Mutating a minibinder against a helix-turn-helix transcriptional regulator from Mycobacteriales

Target sequence: MSPADEPKHALNATLATFGARLRARRIELGLSQEAAAVRCGVHSSYFARAERGQRSSRIETVMRLADGLDTTPGDLLNGLPFDT

Starting binder sequence: MLTVEQRMQRLIERVERERAAASRTTRRGRRDRREYAEAIERLKRIQGLINASPRARRLIRVALTVLEDDLDRGDPAIVVLNMVRDFEARLRR

Folding the sequences together gives this model.
């Protein structure tokens, strides 16, 4: 797979804001994407895509992300925009 | 080596340019213009908080990095607005 095959934009507004929250928290902690991924128990490519809003995370994955970023699932999920 | 203040001002000006570039005559363009206008209004309120506390300054520095990256990707106006809304809400906590 080449870089030209990757999505450029977030899949939707919900995931874009979720990803922005992940990125903001990672930066607050002073972590690289790779270090954050290790802490969360996910692959670094998954973490990077999640930050860009390009992955719809399952509930268990949201729990792992919150734990690894020393935050709560509520901080990641509460008030996310949703528009069908 | 731009300061938080300089980065914020540049971000606001960048979003103002996006608003000016959006179509005045299509439904999508008029919606984009309204969304960017609200984002600018909120960014100016956030700008006024840069010196309110060390916490506010740290959160704003982080928000700038996230928003700059988002604009570099060319995400739609609604995505930018939602991120600005989210950061403003966090600053109020």

Every structure and outcome described here was a computer prediction, and none was measured in a laboratory.

Design 1. The first mutations were V66→H and R93→K. V66, in binder helix 3, had packed against target A20, R23 and A24, while R93, at the binder's C-terminus, had formed a salt bridge with target D75. The resulting protein was predicted to be a much looser binder than the starting design, which was retained. No reliable complex emerged. Lysine preserves the positive charge, so the likelier problem was a bulky, polar histidine facing two alanines, although the mutations were not tested apart.

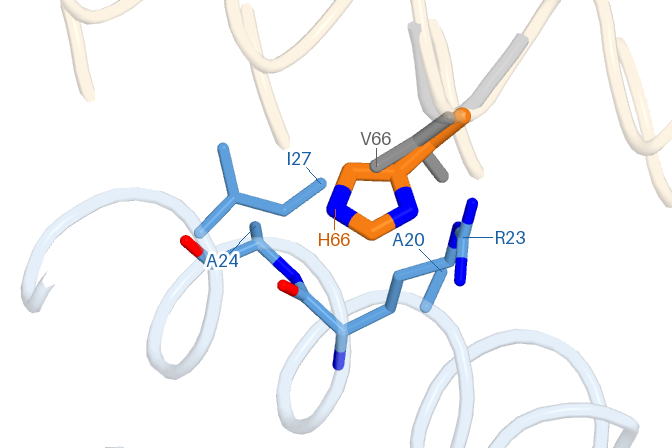
V66→H, with the variant laid onto the earlier pose, showing the old side chain in gray, the new one in orange and target A20, R23, A24 and I27 in blue. Throughout, dashed lines are the polar contacts of just the one model drawn; the description keeps to bonds found in a majority of the models.

Design 2. The mutation N82→A altered a residue in binder helix 4 that had rested against target P81. Predicted binding strength was higher than for the starting design, and this became the best design so far. The alanine only grazed target A13, T17 and P81, while binder D75 gained a hydrogen bond to the backbone of target A10. Alanine favors helices and has no polar side chain to bury, which may have let the surfaces settle together more easily.

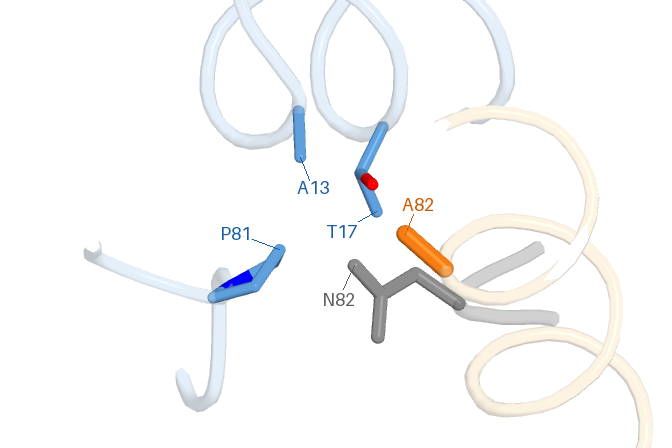
N82→A with target A13, T17 and P81.

Design 3. D75→Q was made in the loop between binder helices 3 and 4, where the aspartate had hydrogen-bonded to target H9 and the backbone of target A10. The variant's computed affinity decreased relative to the best design so far, and it was dropped. Glutamine packed against H9 and hydrogen-bonded to the target backbone at K8 and A10. Since it still found partners, the cost may have come from removing a negative charge near the target's basic K8 and R52.

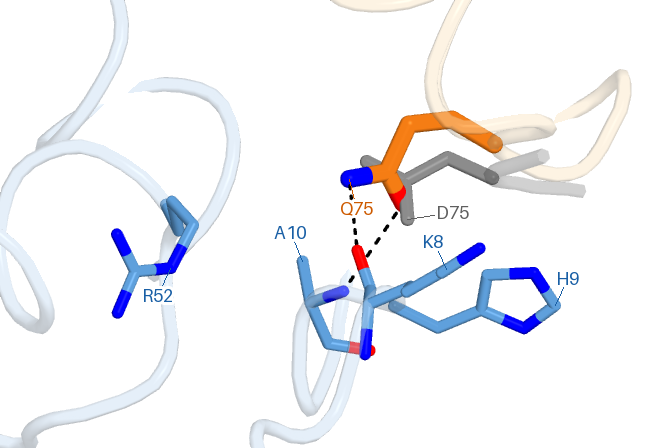
D75→Q with target K8, H9, A10 and R52.

Design 4. V62→G and V66→I changed neighboring turns of binder helix 3. V62 had lain against target A24 and I27, and V66 against target A20, R23 and A24. With these mutations, the modelled complex seemed far more loosely bound, and neither was kept. The binder could not be placed with any certainty. Glycine removes a hydrophobic side chain and tends to destabilize helices, while isoleucine adds bulk. Either could have spoiled the close fit of the valines.

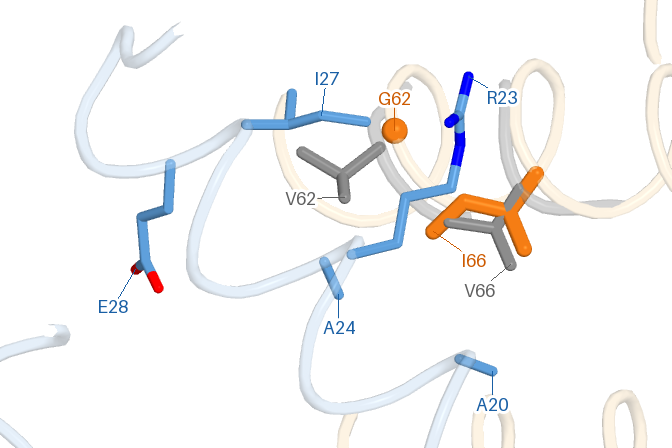
V62→G and V66→I with target A20, R23, A24, I27 and E28.

Design 5. V79→I and D86→E each lengthened a side chain in binder helix 4. V79 had contacted target A16, and D86 had packed against target T17 and formed a salt bridge with target R21. Together they sharply lowered predicted affinity and were discarded. The binder shifted, with I79 reaching target A10, A16 and R52, and E86 lying against A20 and R21 with the salt bridge intact. Binder I78 met target A13, and binder D70 paired with target R23, but binder R73 also approached that like-charged arginine. Meanwhile, binder V62, T65 and V66 lost their packing against target A24, I27 and A20, respectively. The new contacts apparently did not make up for unseating helix 3.

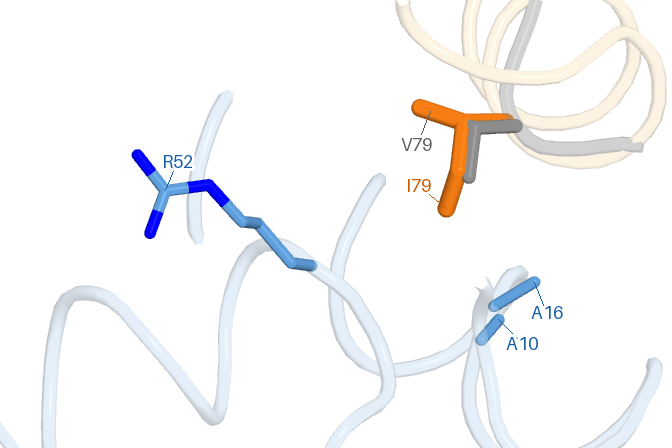
V79→I with target A10, A16 and R52, with the old binder laid onto the new pose.

Design 6. R73→S was paired with F87→K. R73, at the end of binder helix 3, had leaned on target R52 and made a backbone hydrogen bond to target H9. F87, in helix 4, had covered target A24. In predicted binding, the variant was severely impaired, and it was set aside. It yielded no dependable bound structure. Serine probably could not match the arginine's reach, and lysine put a charge where an aromatic ring had met a nonpolar surface, but their shares of the loss could not be separated.

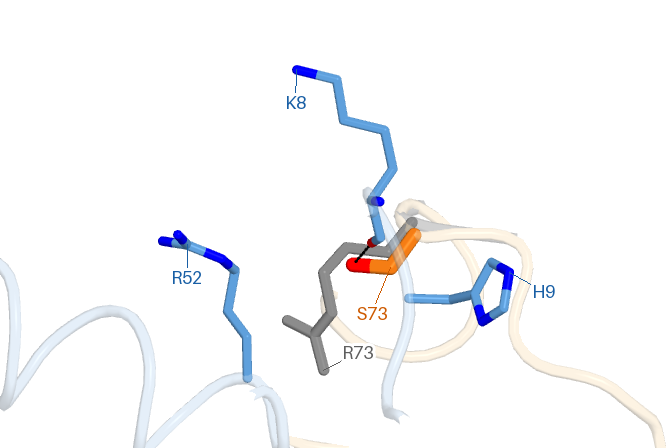
R73→S with target K8, H9 and R52.

Design 7. The mutations were M83→G and D86→L, both in binder helix 4. M83 had packed against target A16 and A20, while D86 had touched target T17 and paired with target R21. The resulting protein was expected to bind much more loosely than the best design so far and was abandoned. Its position on the target was unresolved. Alanines offer little side chain of their own, so removing the methionine plausibly left a gap. Leucine also gave up the salt bridge without supplying any other polar group.

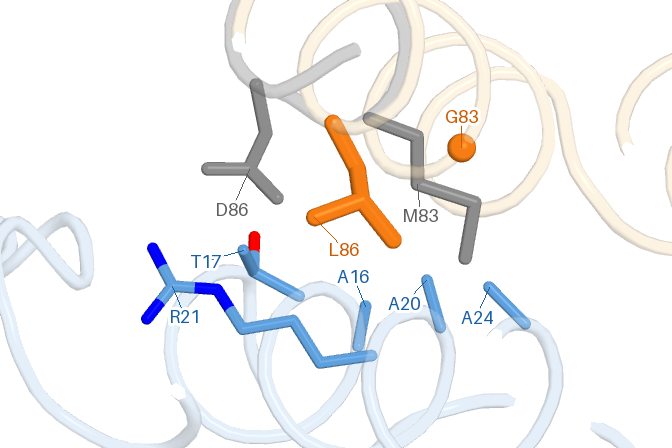
M83→G and D86→L with target A16, T17, A20, R21 and A24.

Design 8. R73→Q was made alone, at the binder residue that had packed against target R52 and hydrogen-bonded through its backbone to target H9. Computed binding strength was far lower than for the best design so far, so the arginine stayed. Glutamine still touched R52, but both its own backbone and binder D75 lost their hydrogen bonds to H9. The arginine may therefore have helped hold the adjoining loop in place. A side-chain mutation can disturb bonds that the side chain does not itself make.

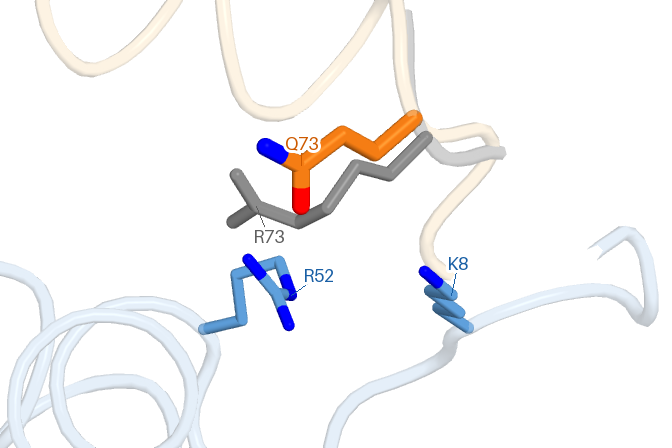
R73→Q with target K8 and R52.

Design 9. R73→D was combined with G74→H in the adjoining binder loop. Both original residues had made backbone hydrogen bonds to target H9, and R73 had also contacted target R52. Predicted affinity decreased greatly, and the pair was rejected. No convincing arrangement of the two proteins was found. An acid near R52 might have looked attractive, but losing the arginine had already proved costly in design 8. Glycine also permits backbone angles that histidine adopts poorly, so the turn may have been distorted.

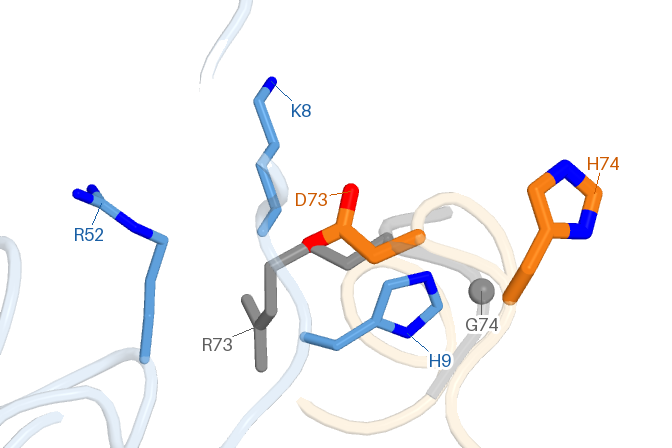
R73→D and G74→H with target K8, H9 and R52.

Design 10. D75→Y replaced the binder aspartate that had hydrogen-bonded to target H9 and the backbone of target A10. With this mutation, the predicted complex seemed more loosely bound, and design 2 remained the best design so far. Tyrosine packed against H9 and A10 and hydrogen-bonded to the backbone of target R52. However, binder R73 now sat close to the like charge of R52, and binder V79 lost its packing against target A16. As with glutamine, new contacts seemed a poor exchange for the negative charge.

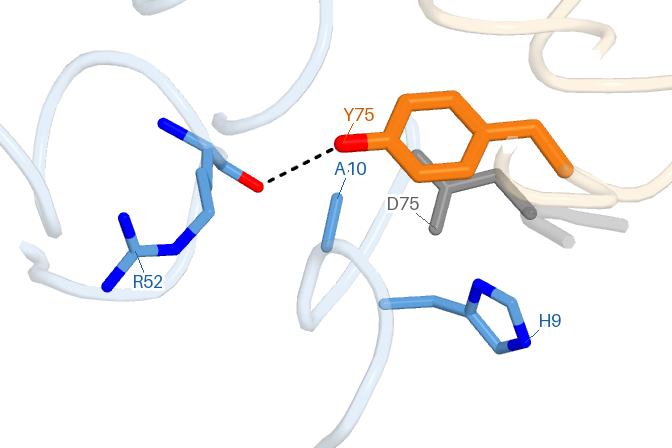
D75→Y with target H9, A10 and R52.

Design 11. I78→V and D86→W were introduced into binder helix 4. I78 had made no consistent contact with the target, whereas D86 had packed against target T17 and formed a salt bridge with target R21. The pair greatly raised predicted affinity, giving a new best design so far. W86 packed against target R21, A24 and D75 and hydrogen-bonded to both the side chain and backbone of that aspartate. Binder V78 and A82 settled against target P81, binder V62 reached target E28, and binder V79 reached target A13. Binder R73 lost its packing against target R52, and binder D75 lost its hydrogen bonds to target H9 and A10, so those contacts were evidently dispensable here. Tryptophan offers both a broad face and a hydrogen-bond donor, a combination that aspartate, glutamate and leucine lack. This may explain the gain, although the contribution of V78 was not isolated.

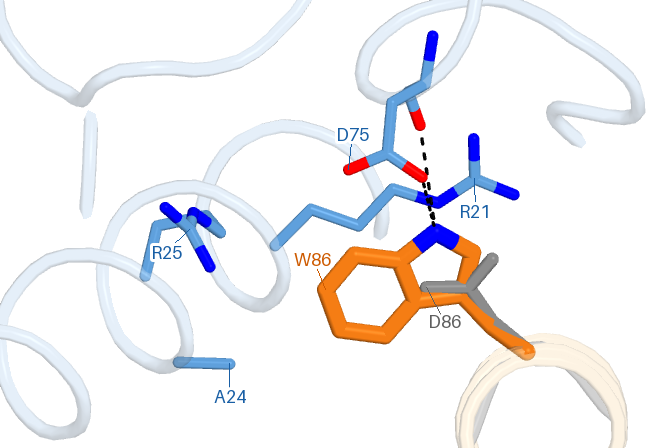
D86→W with target R21, A24, R25 and D75, with the old binder laid onto the new pose.

Design 12. R31→K in binder helix 2 accompanied T65→D in helix 3. R31 had only brushed target D83, and T65 had made slight contact with target R23 and I27. Predicted binding was essentially unchanged, and the mutations were not carried forward. K31 had no lasting target contact, and D65 merely grazed I27. Both positions probably lay too near the edge of the interface for these changes to matter.

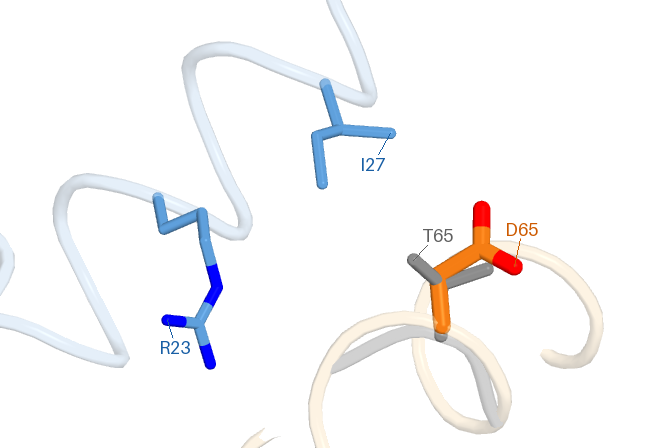
T65→D with target R23 and I27.

Design 13. The mutations were D69→P and A82→L. D69, in binder helix 3, had formed a salt bridge with target R23, and A82, in helix 4, had packed against target P81. The resulting protein was modelled as a much looser binder than the best design so far and was not kept. No trustworthy binding mode appeared. Proline removed the charge and probably disrupted the helix, while leucine may have been too large for a site where alanine had done better than asparagine. Either could have sufficed.

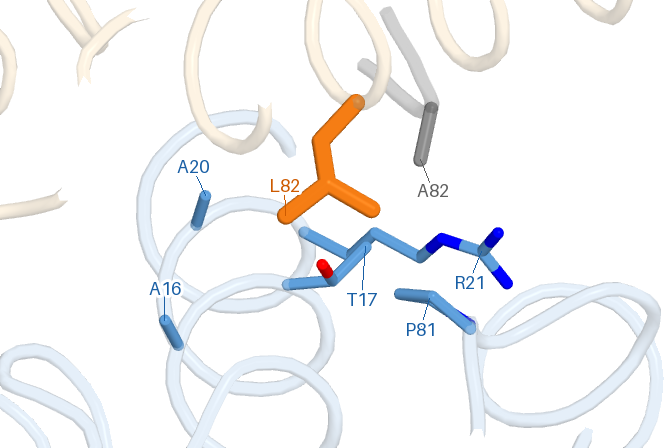
A82→L with target A16, T17, A20, R21 and P81, with the variant laid onto the earlier pose.

Design 14. V79→F and R90→L both fell in binder helix 4. V79 had packed against target A13 and A16. R90 had formed a salt bridge with target E28 while lying near the like charge of target R25. Expected binding strength was far lower than for the best design so far, and both original residues stayed. The variant had no well-defined place on the target. A phenyl ring may have crowded the alanines, consistent with the shift seen when isoleucine was tried there. Leucine removed a possible repulsion but also the salt bridge, so the cause remained uncertain.

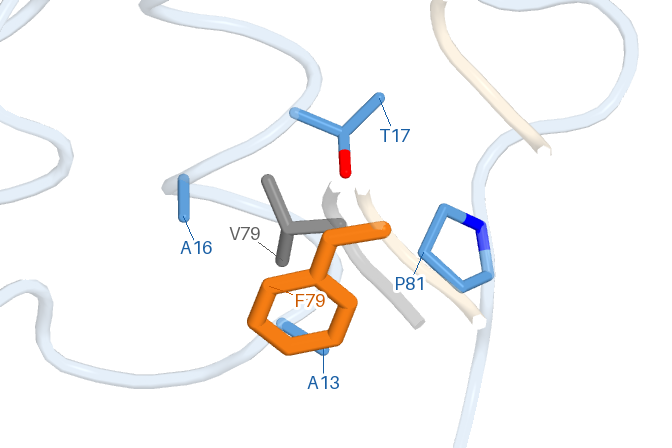
V79→F with target A13, A16, T17 and P81.

Design 15. L59→V in binder helix 3 was combined with D75→E in the binder loop. L59 had only skimmed target E28, and D75 by now had just a slight contact with target A16. The variant's predicted affinity roughly matched that of the best design so far, which stayed in place. V59 still brushed E28, and E75 grazed target A10 and A16. Binder R73 packed against target R52 again and hydrogen-bonded to its backbone, while binder V66 lost its packing against target A20. These changes may have offset each other. Glutamate kept the charge that glutamine and tyrosine had removed, but it was tested after this position had lost its hydrogen bonds to the target.

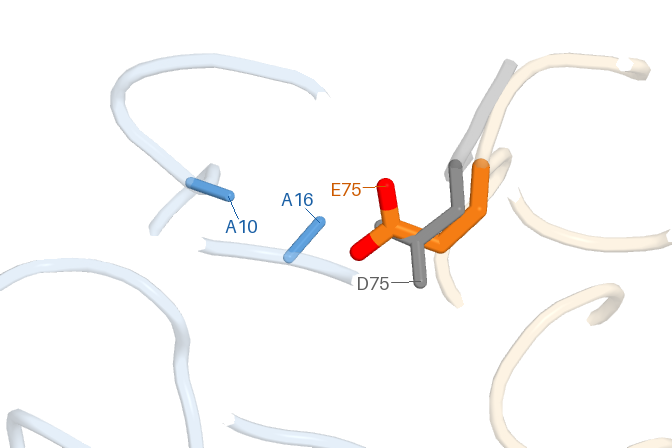
D75→E with target A10 and A16.

Design 16. R31→I in binder helix 2 was paired with D70→I in helix 3. R31 had lightly touched target D83, and D70 had done the same to target A20. With these mutations, the computed complex seemed more tightly bound, and both were kept. I31 made no persistent target contact, whereas I70 packed against A20. Replacing a charge with a hydrophobic side chain beside this alanine was the likelier source of the gain, though neither mutation was tested alone.

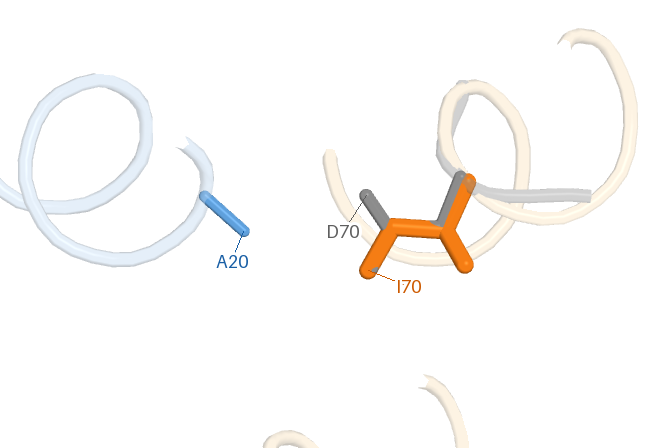
D70→I with target A20.

Design 16 was the best overall, carrying R31→I, D70→I, I78→V, N82→A and D86→W. It was predicted to bind far better than the starting design, and its interface was modelled with confidence.

Final binder sequence: MLTVEQRMQRLIERVERERAAASRTTRRGRIDRREYAEAIERLKRIQGLINASPRARRLIRVALTVLEDILDRGDPAVVVLAMVRWFEARLRR

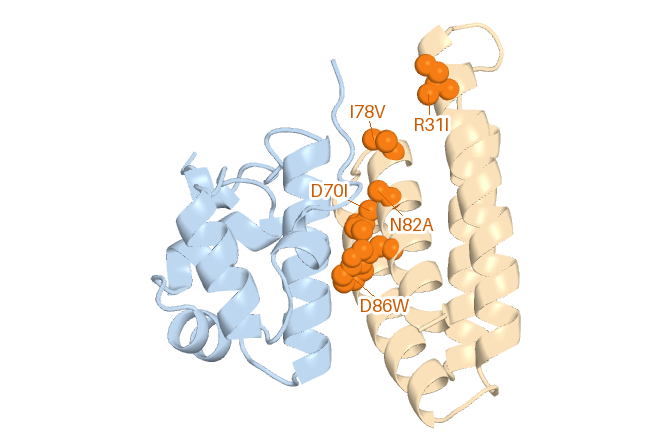
The whole final complex, with the target in pale blue, the binder in pale orange and the side chains that differ from the start as orange spheres.

The predictions favored a binder that laid helices 3 and 4 across the target's alanine-rich helix with closely fitting nonpolar side chains. Binder V62, V66 and F87 gathered around target A24, with V62 also reaching target I27. Binder I70 and M83 covered target A20, and binder V79 met target A13 and A16. Small side chains, valine at binder position 78 and alanine at 82, suited target P81. Position 86 did best with tryptophan, which could pack against target R21 and A24 while hydrogen-bonding to target D75. Complementary charges bordered this surface, with binder D69 pairing with target R23, and binder R90 and R93 with target D75.

The predictions also favored keeping arginine at binder position 73 and an acid at 75, although that evidence came mainly from before the tryptophan was introduced. They disfavored designs with larger side chains at binder positions 66, 79 or 82, glycine at 62 or 83, proline at 69, histidine at 74, lysine at 87 or leucine at 90. Because each of these was tested alongside another mutation, they stand as cautions rather than individually established rules.